# Nanobody swaps against a phage integrase domain

The target was the N-terminal SAM-like domain of a phage integrase from Thomasclavelia cocleata.

Target sequence: MVFKNILNEVYYEYMEYEGKQVRGYNTIVYYENTMKNYIENSIGRMKIRFIKYKQLQDYFNELEKNKSHTTAVNAKKVIFATL

Starting nanobody, numbered sequentially: QVQLQESGGGLVQPGGSLRLSCAASGSTTPNAAMGWYRQAPGKQREPVAISDGVEESDYAEPVKGRFTISRDNAQNKVYLQMNSLKPEDTAVYYCWLFNFLGSTESWGQGTQVTVSS

A model of the two together, with the target as the first chain:
Amino acid sequence: MVFKNILNEVYYEYMEYEGKQVRGYNTIVYYENTMKNYIENSIGRMKIRFIKYKQLQDYFNELEKNKSHTTAVNAKKVIFATL
Amino acid sequence: QVQLQESGGGLVQPGGSLRLSCAASGSTTPNAAMGWYRQAPGKQREPVAISDGVEESDYAEPVKGRFTISRDNAQNKVYLQMNSLKPEDTAVYYCWLFNFLGSTESWGQGTQVTVSS
């Protein structure tokens, strides 16, 4: 890990201390799949304070264009649960 | 693909200044983070400074107040102004670019900075 307070770190802290305690099994599975497949090696490497509305919108638009609407919606759910 | 070319390294006395430049060529993106890493002999490569290309910058603690990152988005360049240089700043300095839209990471070849009496 290169910089502190990146989105990936915040997600894993959230899941360890809160998310796994309050979410159902199916939700946890899709969160972890979405992180692994789409977020961890992309926007998840950015520092939280670098992630503004424009970066989020560009990221979701890219996912909708190159993957699917469903993928973009799932990524939104995971990222906003983290933020 | 993005190619990065650093320049501006050299030998300088303690307390001196240098300005590093990095030019990005190829497919440019306003969404890329750009910055500088450094690697001293026998040590791991470490972050120095990063810019989001809009208004945010971040610095490693040992360089805060001495180094300033800046960016010319029109020319796809990033600069590192290094003031009050110390021997412990001696390292190869690498330009870095990360485009999170395509998960694309690029590195320059590095430029040597040596701070010595």

All structures here were computed, and every verdict on binding reflects a prediction rather than a measurement.

## N31W+D58Q+S103H

N31W+D58Q+S103H gave a predicted loss against the starting design, our first incumbent. Originally, N31 in CDR1 hydrogen-bonded to target D58, the binder's own D58 in CDR2 formed salt bridges with target K47 and R49, and S103 in CDR3 hydrogen-bonded to the target's N41 backbone. The mutant could not be placed reliably, so lost charge and added bulk were both suspects.

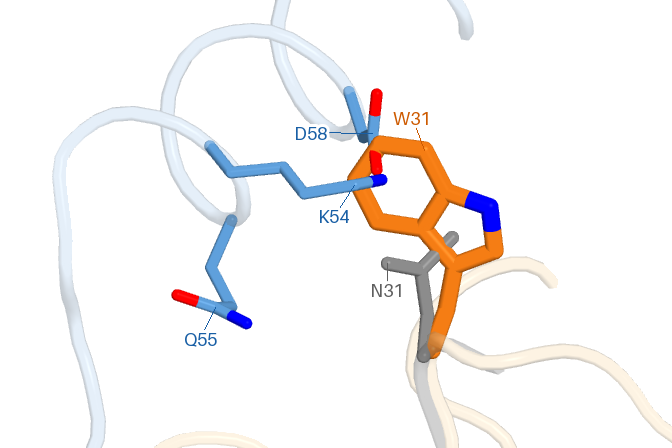
N31W overlaid on the earlier pose near target K54, Q55 and D58, with the old side chain gray, the new orange and the target blue. Only one of the repeated predictions is pictured each time, with dashes for its possible hydrogen bonds; only those that persist from model to model count as bonds in the text.

## V54N+D58E+S103G

With V54N+D58E+S103G, the modelled interface improved, making this the incumbent. CDR2 residue 54 went from grazing target Q55 to grazing F50, E58 traded the salt bridges for packing against target F3, and G103 gave up serine's hydrogen bond. As the binder shifted, its F100 gained a backbone hydrogen bond with target I43. That repositioning may have mattered more than any single side chain.

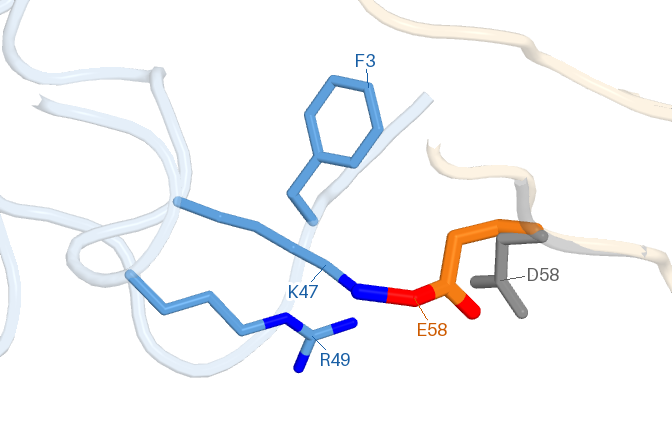
D58E near target F3, K47 and R49, with the old binder overlaid on the new pose.

## E56R+F98H+G103H

E56R+F98H+G103H was predicted to destabilize the complex severely, and yielded no dependable pose. E56 in CDR2 had rested on target F50, and F98 in CDR3 on target R45. Arginine near the target's basic K47 and R49 could be repelled, although either histidine might also have hurt.

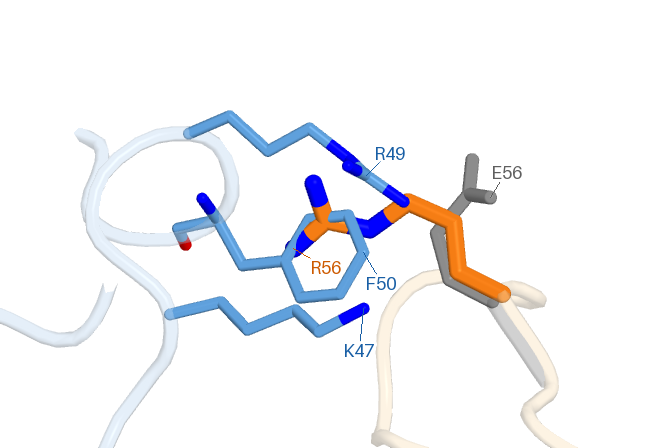
E56R overlaid on the earlier pose near target K47, R49 and F50.

## G53F

G53F left predicted binding essentially unchanged and was not kept. Neither residue made steady target contact from this CDR2 position. The pose shifted, restoring a salt bridge from binder E56 to target K52 but costing F100 some packing, changes that may have cancelled out.

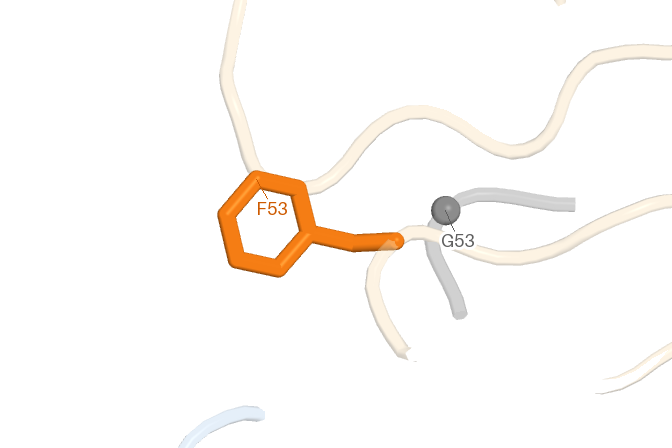
G53F, with no target residue close enough to draw.

## G103Q

G103Q alone produced a large predicted loss. Glycine had only brushed target N41 and S42, yet with glutamine no reliable pose emerged. Since serine had been tolerated and both histidine mutants had fared poorly, I suspect there was room for only a small residue.

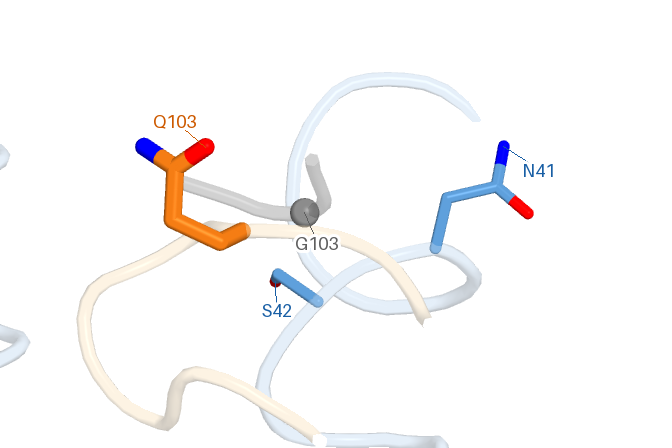
G103Q beside target N41 and S42.

## F100R+L101N+G103E

For F100R+L101N+G103E, the modelled interface deteriorated sharply, leaving the pose uncertain. In CDR3, F100 had packed against target F3, R45 and M46, and L101 against target D58 and Y59. Polar replacements probably covered these surfaces poorly, but crowding at 103 could have been enough by itself.

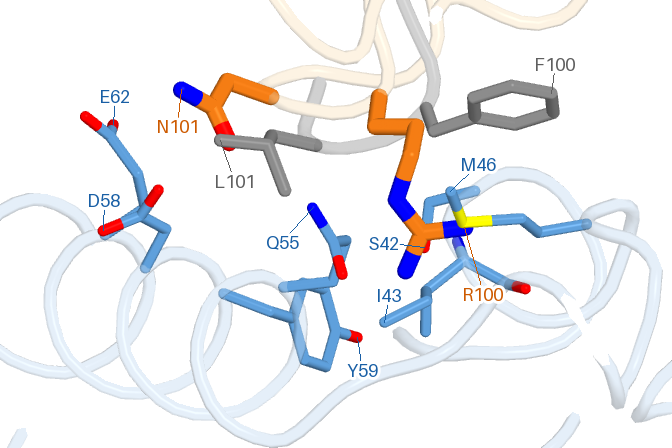
F100R and L101N overlaid on the earlier pose near target I43, M46, D58 and Y59.

## A33S+E56D+L101P

A33S+E56D+L101P was predicted to diminish binding, and its placement was unresolved. A33 in CDR1 had touched target F3. Serine added polarity there, aspartate shortened the reach toward target F50, and proline constrained CDR3 where leucine had packed. Their effects could not be separated.

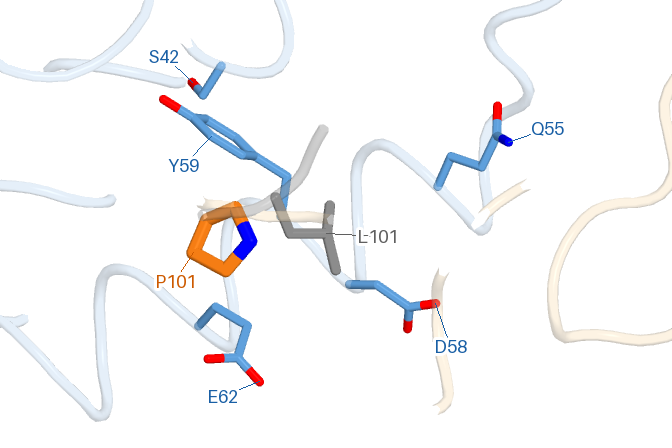
L101P near target D58, Y59 and E62.

## G53F+F100Y+E105D

G53F+F100Y+E105D brought a predicted gain and became the incumbent. In a shifted pose, F53 now packed against target M46 and Q55. Y100 kept the backbone bond to target I43 and added a hydrogen bond to the Q55 backbone, while D105 in CDR3 formed a salt bridge with target R45, where glutamate had lacked steady contact. Because G53F alone had been neutral, the gain apparently needed at least one of its companions.

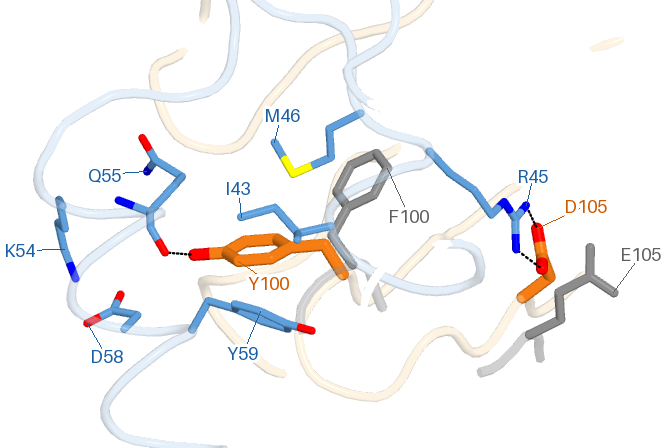
F100Y and E105D near target I43, R45, M46 and Q55.

## N31F+E58T+Y59F

Under N31F+E58T+Y59F, predicted binding fell steeply, with no trustworthy pose. Binder E58 had by now formed salt bridges with target K47 and R49, which threonine could not replace. N31 had only skimmed the target and binder Y59, in CDR2, had no steady contact, so the missing charge was a plausible but unproven cause.

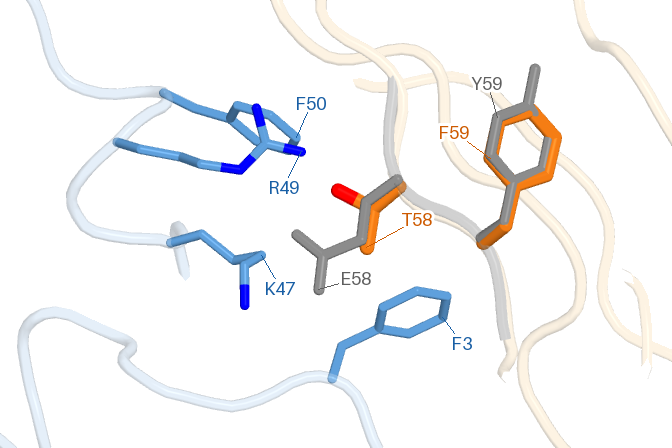
E58T and Y59F overlaid on the earlier pose near target F3, K47, R49 and F50.

## D52Y

D52Y was predicted to stabilize the complex substantially and was carried forward. In CDR2, aspartate had packed against target F50 alone, whereas tyrosine also lay against K47. A broad ring probably suited the neighbouring phenylalanine and lysine's aliphatic stem better than a short carboxylate. The pose also adjusted, restoring binder N31's hydrogen bond to target D58.

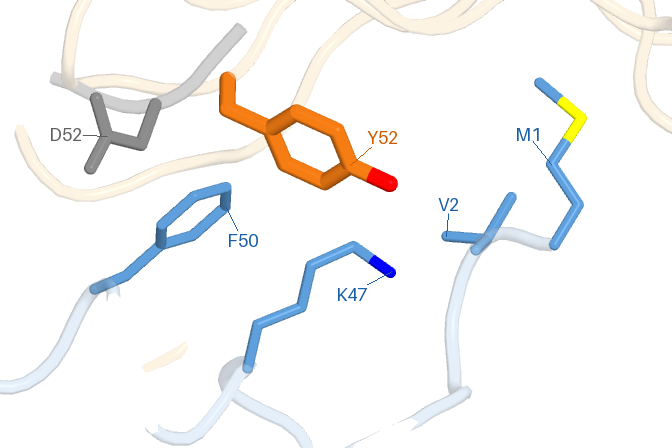
D52Y near target M1, V2, K47 and F50.

## E58L+Y100I+L101W

E58L+Y100I+L101W caused a heavy predicted loss, and no convincing pose remained. Leucine removed the charge paired with target K47, isoleucine replaced the ring lying on target R45 and M46, and tryptophan enlarged the residue against target D58, Y59 and E62. Hydrophobicity alone seemed insufficient without matching shape and charge.

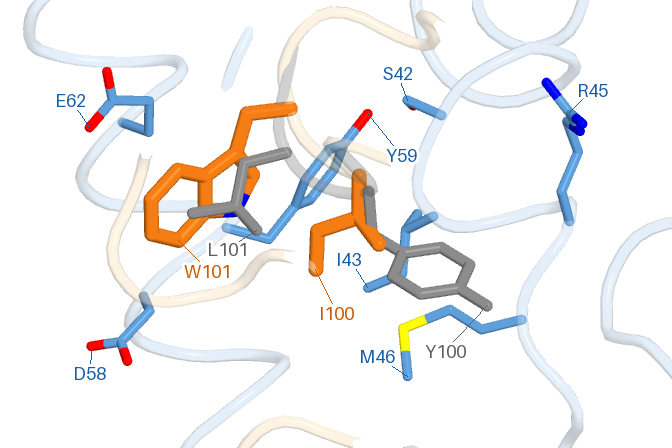
Y100I and L101W near target R45, M46, D58, Y59 and E62.

## Y52F+Y100G+L101N

With Y52F+Y100G+L101N, the modelled interface deteriorated badly. The binder adopted a different pose, with F52 against target I6 and K47 and no longer on F50. G100 lost the backbone bond to target I43, and N101 left the Y59 patch for target K54 and Q55. Stripping the large CDR3 side chains likely removed an anchor, though F52 was never tested alone.

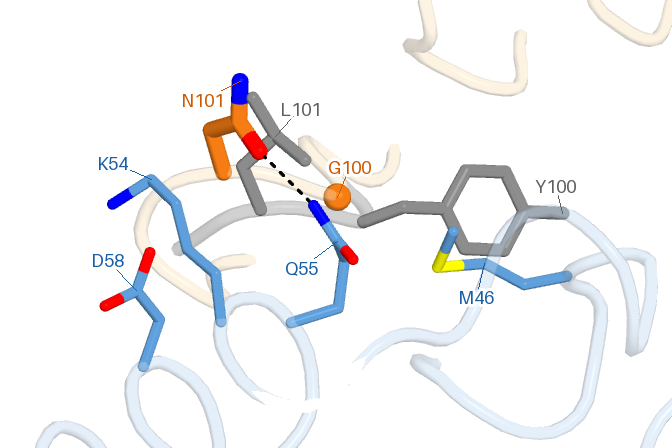
L101N and Y100G near target M46, K54, Q55 and D58, with the old binder overlaid on the new pose.

## I50D+Y52N+E56S

I50D+Y52N+E56S was predicted to diminish binding greatly. In CDR2, residue 50 moved from target V2 to M1, N52 kept target F50 but lost K47, and S56 offered target R49 a hydrogen bond in place of a salt bridge. Smaller nonpolar contacts and weaker charge pairing probably both contributed.

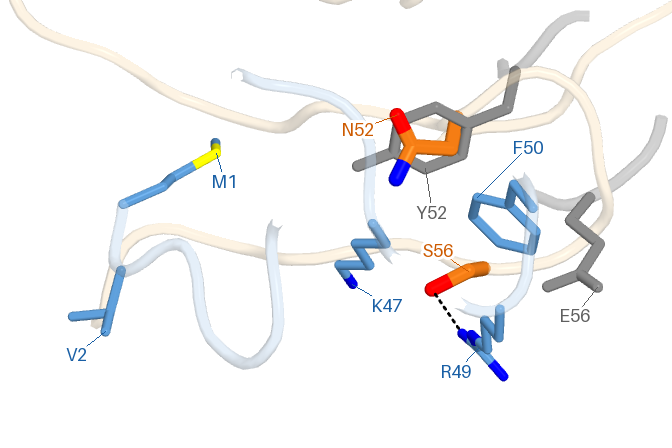
Y52N and E56S near target K47, R49 and F50.

## E56L

The single swap E56L gave a large predicted loss. Leucine still packed against target F50 but could not keep the salt bridge to R49, and binder F53 and N54 lost their hold on F50. This suggested that glutamate's charge helped seat the whole loop.

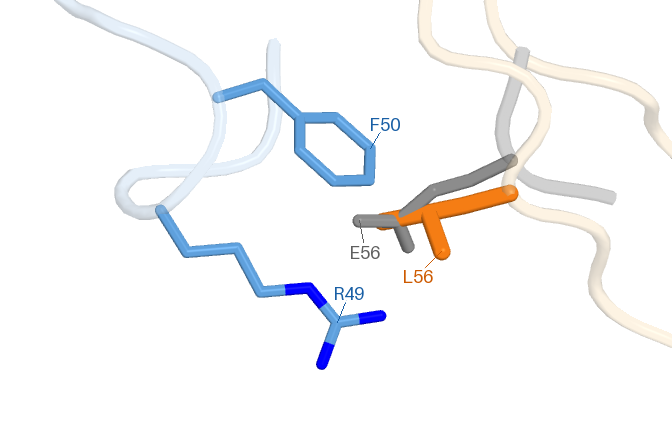
E56L beside target R49 and F50.

## Y100F+G102R+T104R

Y100F+G102R+T104R was predicted to boost binding and took over as incumbent. F100 preserved tyrosine's contacts, so the hydroxyl appeared dispensable. Further along CDR3, G102 had merely brushed target S42, whereas R102 packed against target E62 and formed a salt bridge with it. Residue 104 had no steady contact before or after. The new charge pair was the likeliest explanation, though no mutant isolated it.

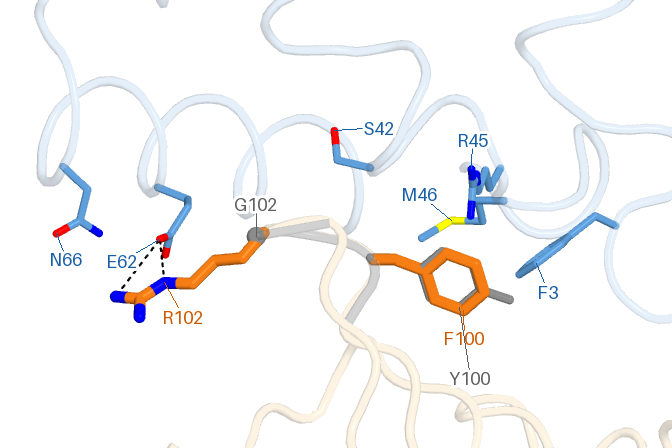
Y100F and G102R near target S42, R45, M46 and E62.

## N31T+I50V+E58P

For N31T+I50V+E58P, the predicted loss was severe. T31 exchanged the hydrogen bond to target D58 for packing on M46, V50 fell away from target M1 and V2, and P58 lost target M1 and the K47 salt bridge. New contacts, including a salt bridge from binder E55 to target R49, apparently could not compensate.

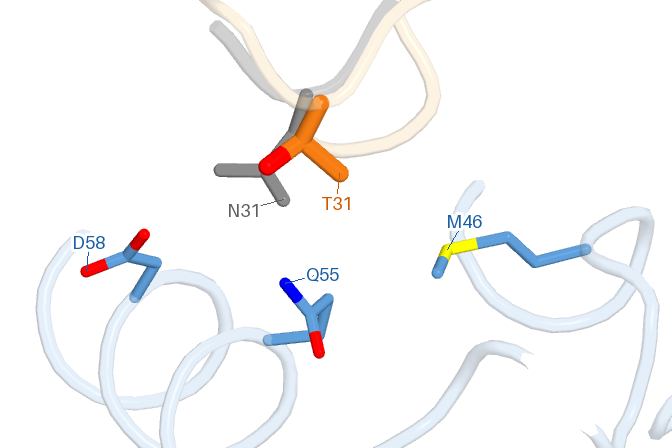
N31T near target M46, Q55 and D58.

## N31F+F53L+E58N

N31F+F53L+E58N was predicted to destabilize the complex strongly, and could not be positioned with confidence. The swaps removed the hydrogen-bonding group facing target D58, the ring against target M46 and Q55, and the charge opposite target K47. Any of these might have been responsible.

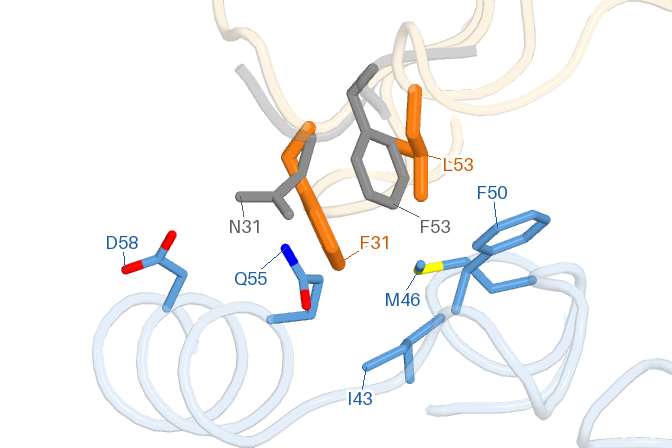
N31F and F53L near target M46, F50, Q55 and D58.

## N54E+F98Y+L101F

With N54E+F98Y+L101F, the modelled interface deteriorated. E54 lost contact with target F50, while Y98 added hydrogen bonds to target R45 and the N41 backbone, and F101 retained leucine's partners. Elsewhere, binder N31 lost its bond to target D58, and F53 and R102 lost some packing. The new hydrogen bonds seemingly did not offset those losses.

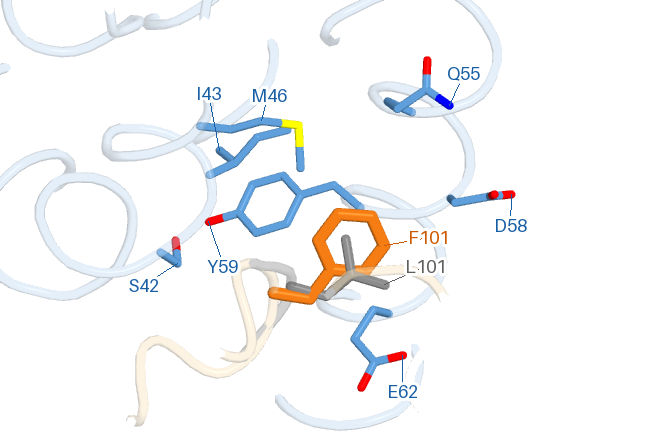
L101F near target D58, Y59 and E62.

## What the predictions favored

The best design carried D52Y+G53F+V54N+D58E+G102R+S103G+T104R+E105D. Its modelled interface was confident and greatly improved over the start.

Final sequence: QVQLQESGGGLVQPGGSLRLSCAASGSTTPNAAMGWYRQAPGKQREPVAISYFNEESEYAEPVKGRFTISRDNAQNKVYLQMNSLKPEDTAVYYCWLFNFLRGRDSWGQGTQVTVSS

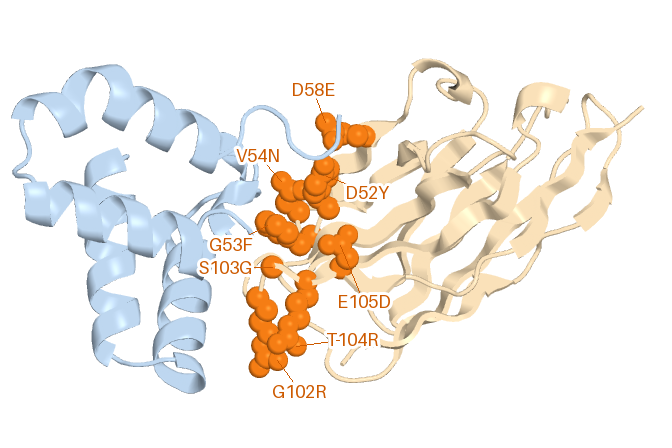
The final complex, with the target pale blue, the binder pale orange and side chains differing from the start as orange spheres.

The predictions favored a CDR2 combining rings and acids. Single swaps supported tyrosine at 52 against target K47 and F50, and glutamate at 56 opposite target R49. Combined swaps suggested keeping an acid at 58 for target K47, isoleucine at 50 for target M1 and V2, and phenylalanine at 53 for target M46 and Q55. In CDR1, N31 supplied a hydrogen bond to target D58.

In CDR3, they favored phenylalanine at 98 against target F3 and R45, an aromatic at 100 over target R45 and M46 with its backbone bonded to I43, leucine at 101 against target Y59, and arginine at 102 opposite target E62. They argued against bulk at 103, neutralizing the acids at 56 and 58, and small or charged replacements for the ring at 100, although most of that evidence came from swaps made together.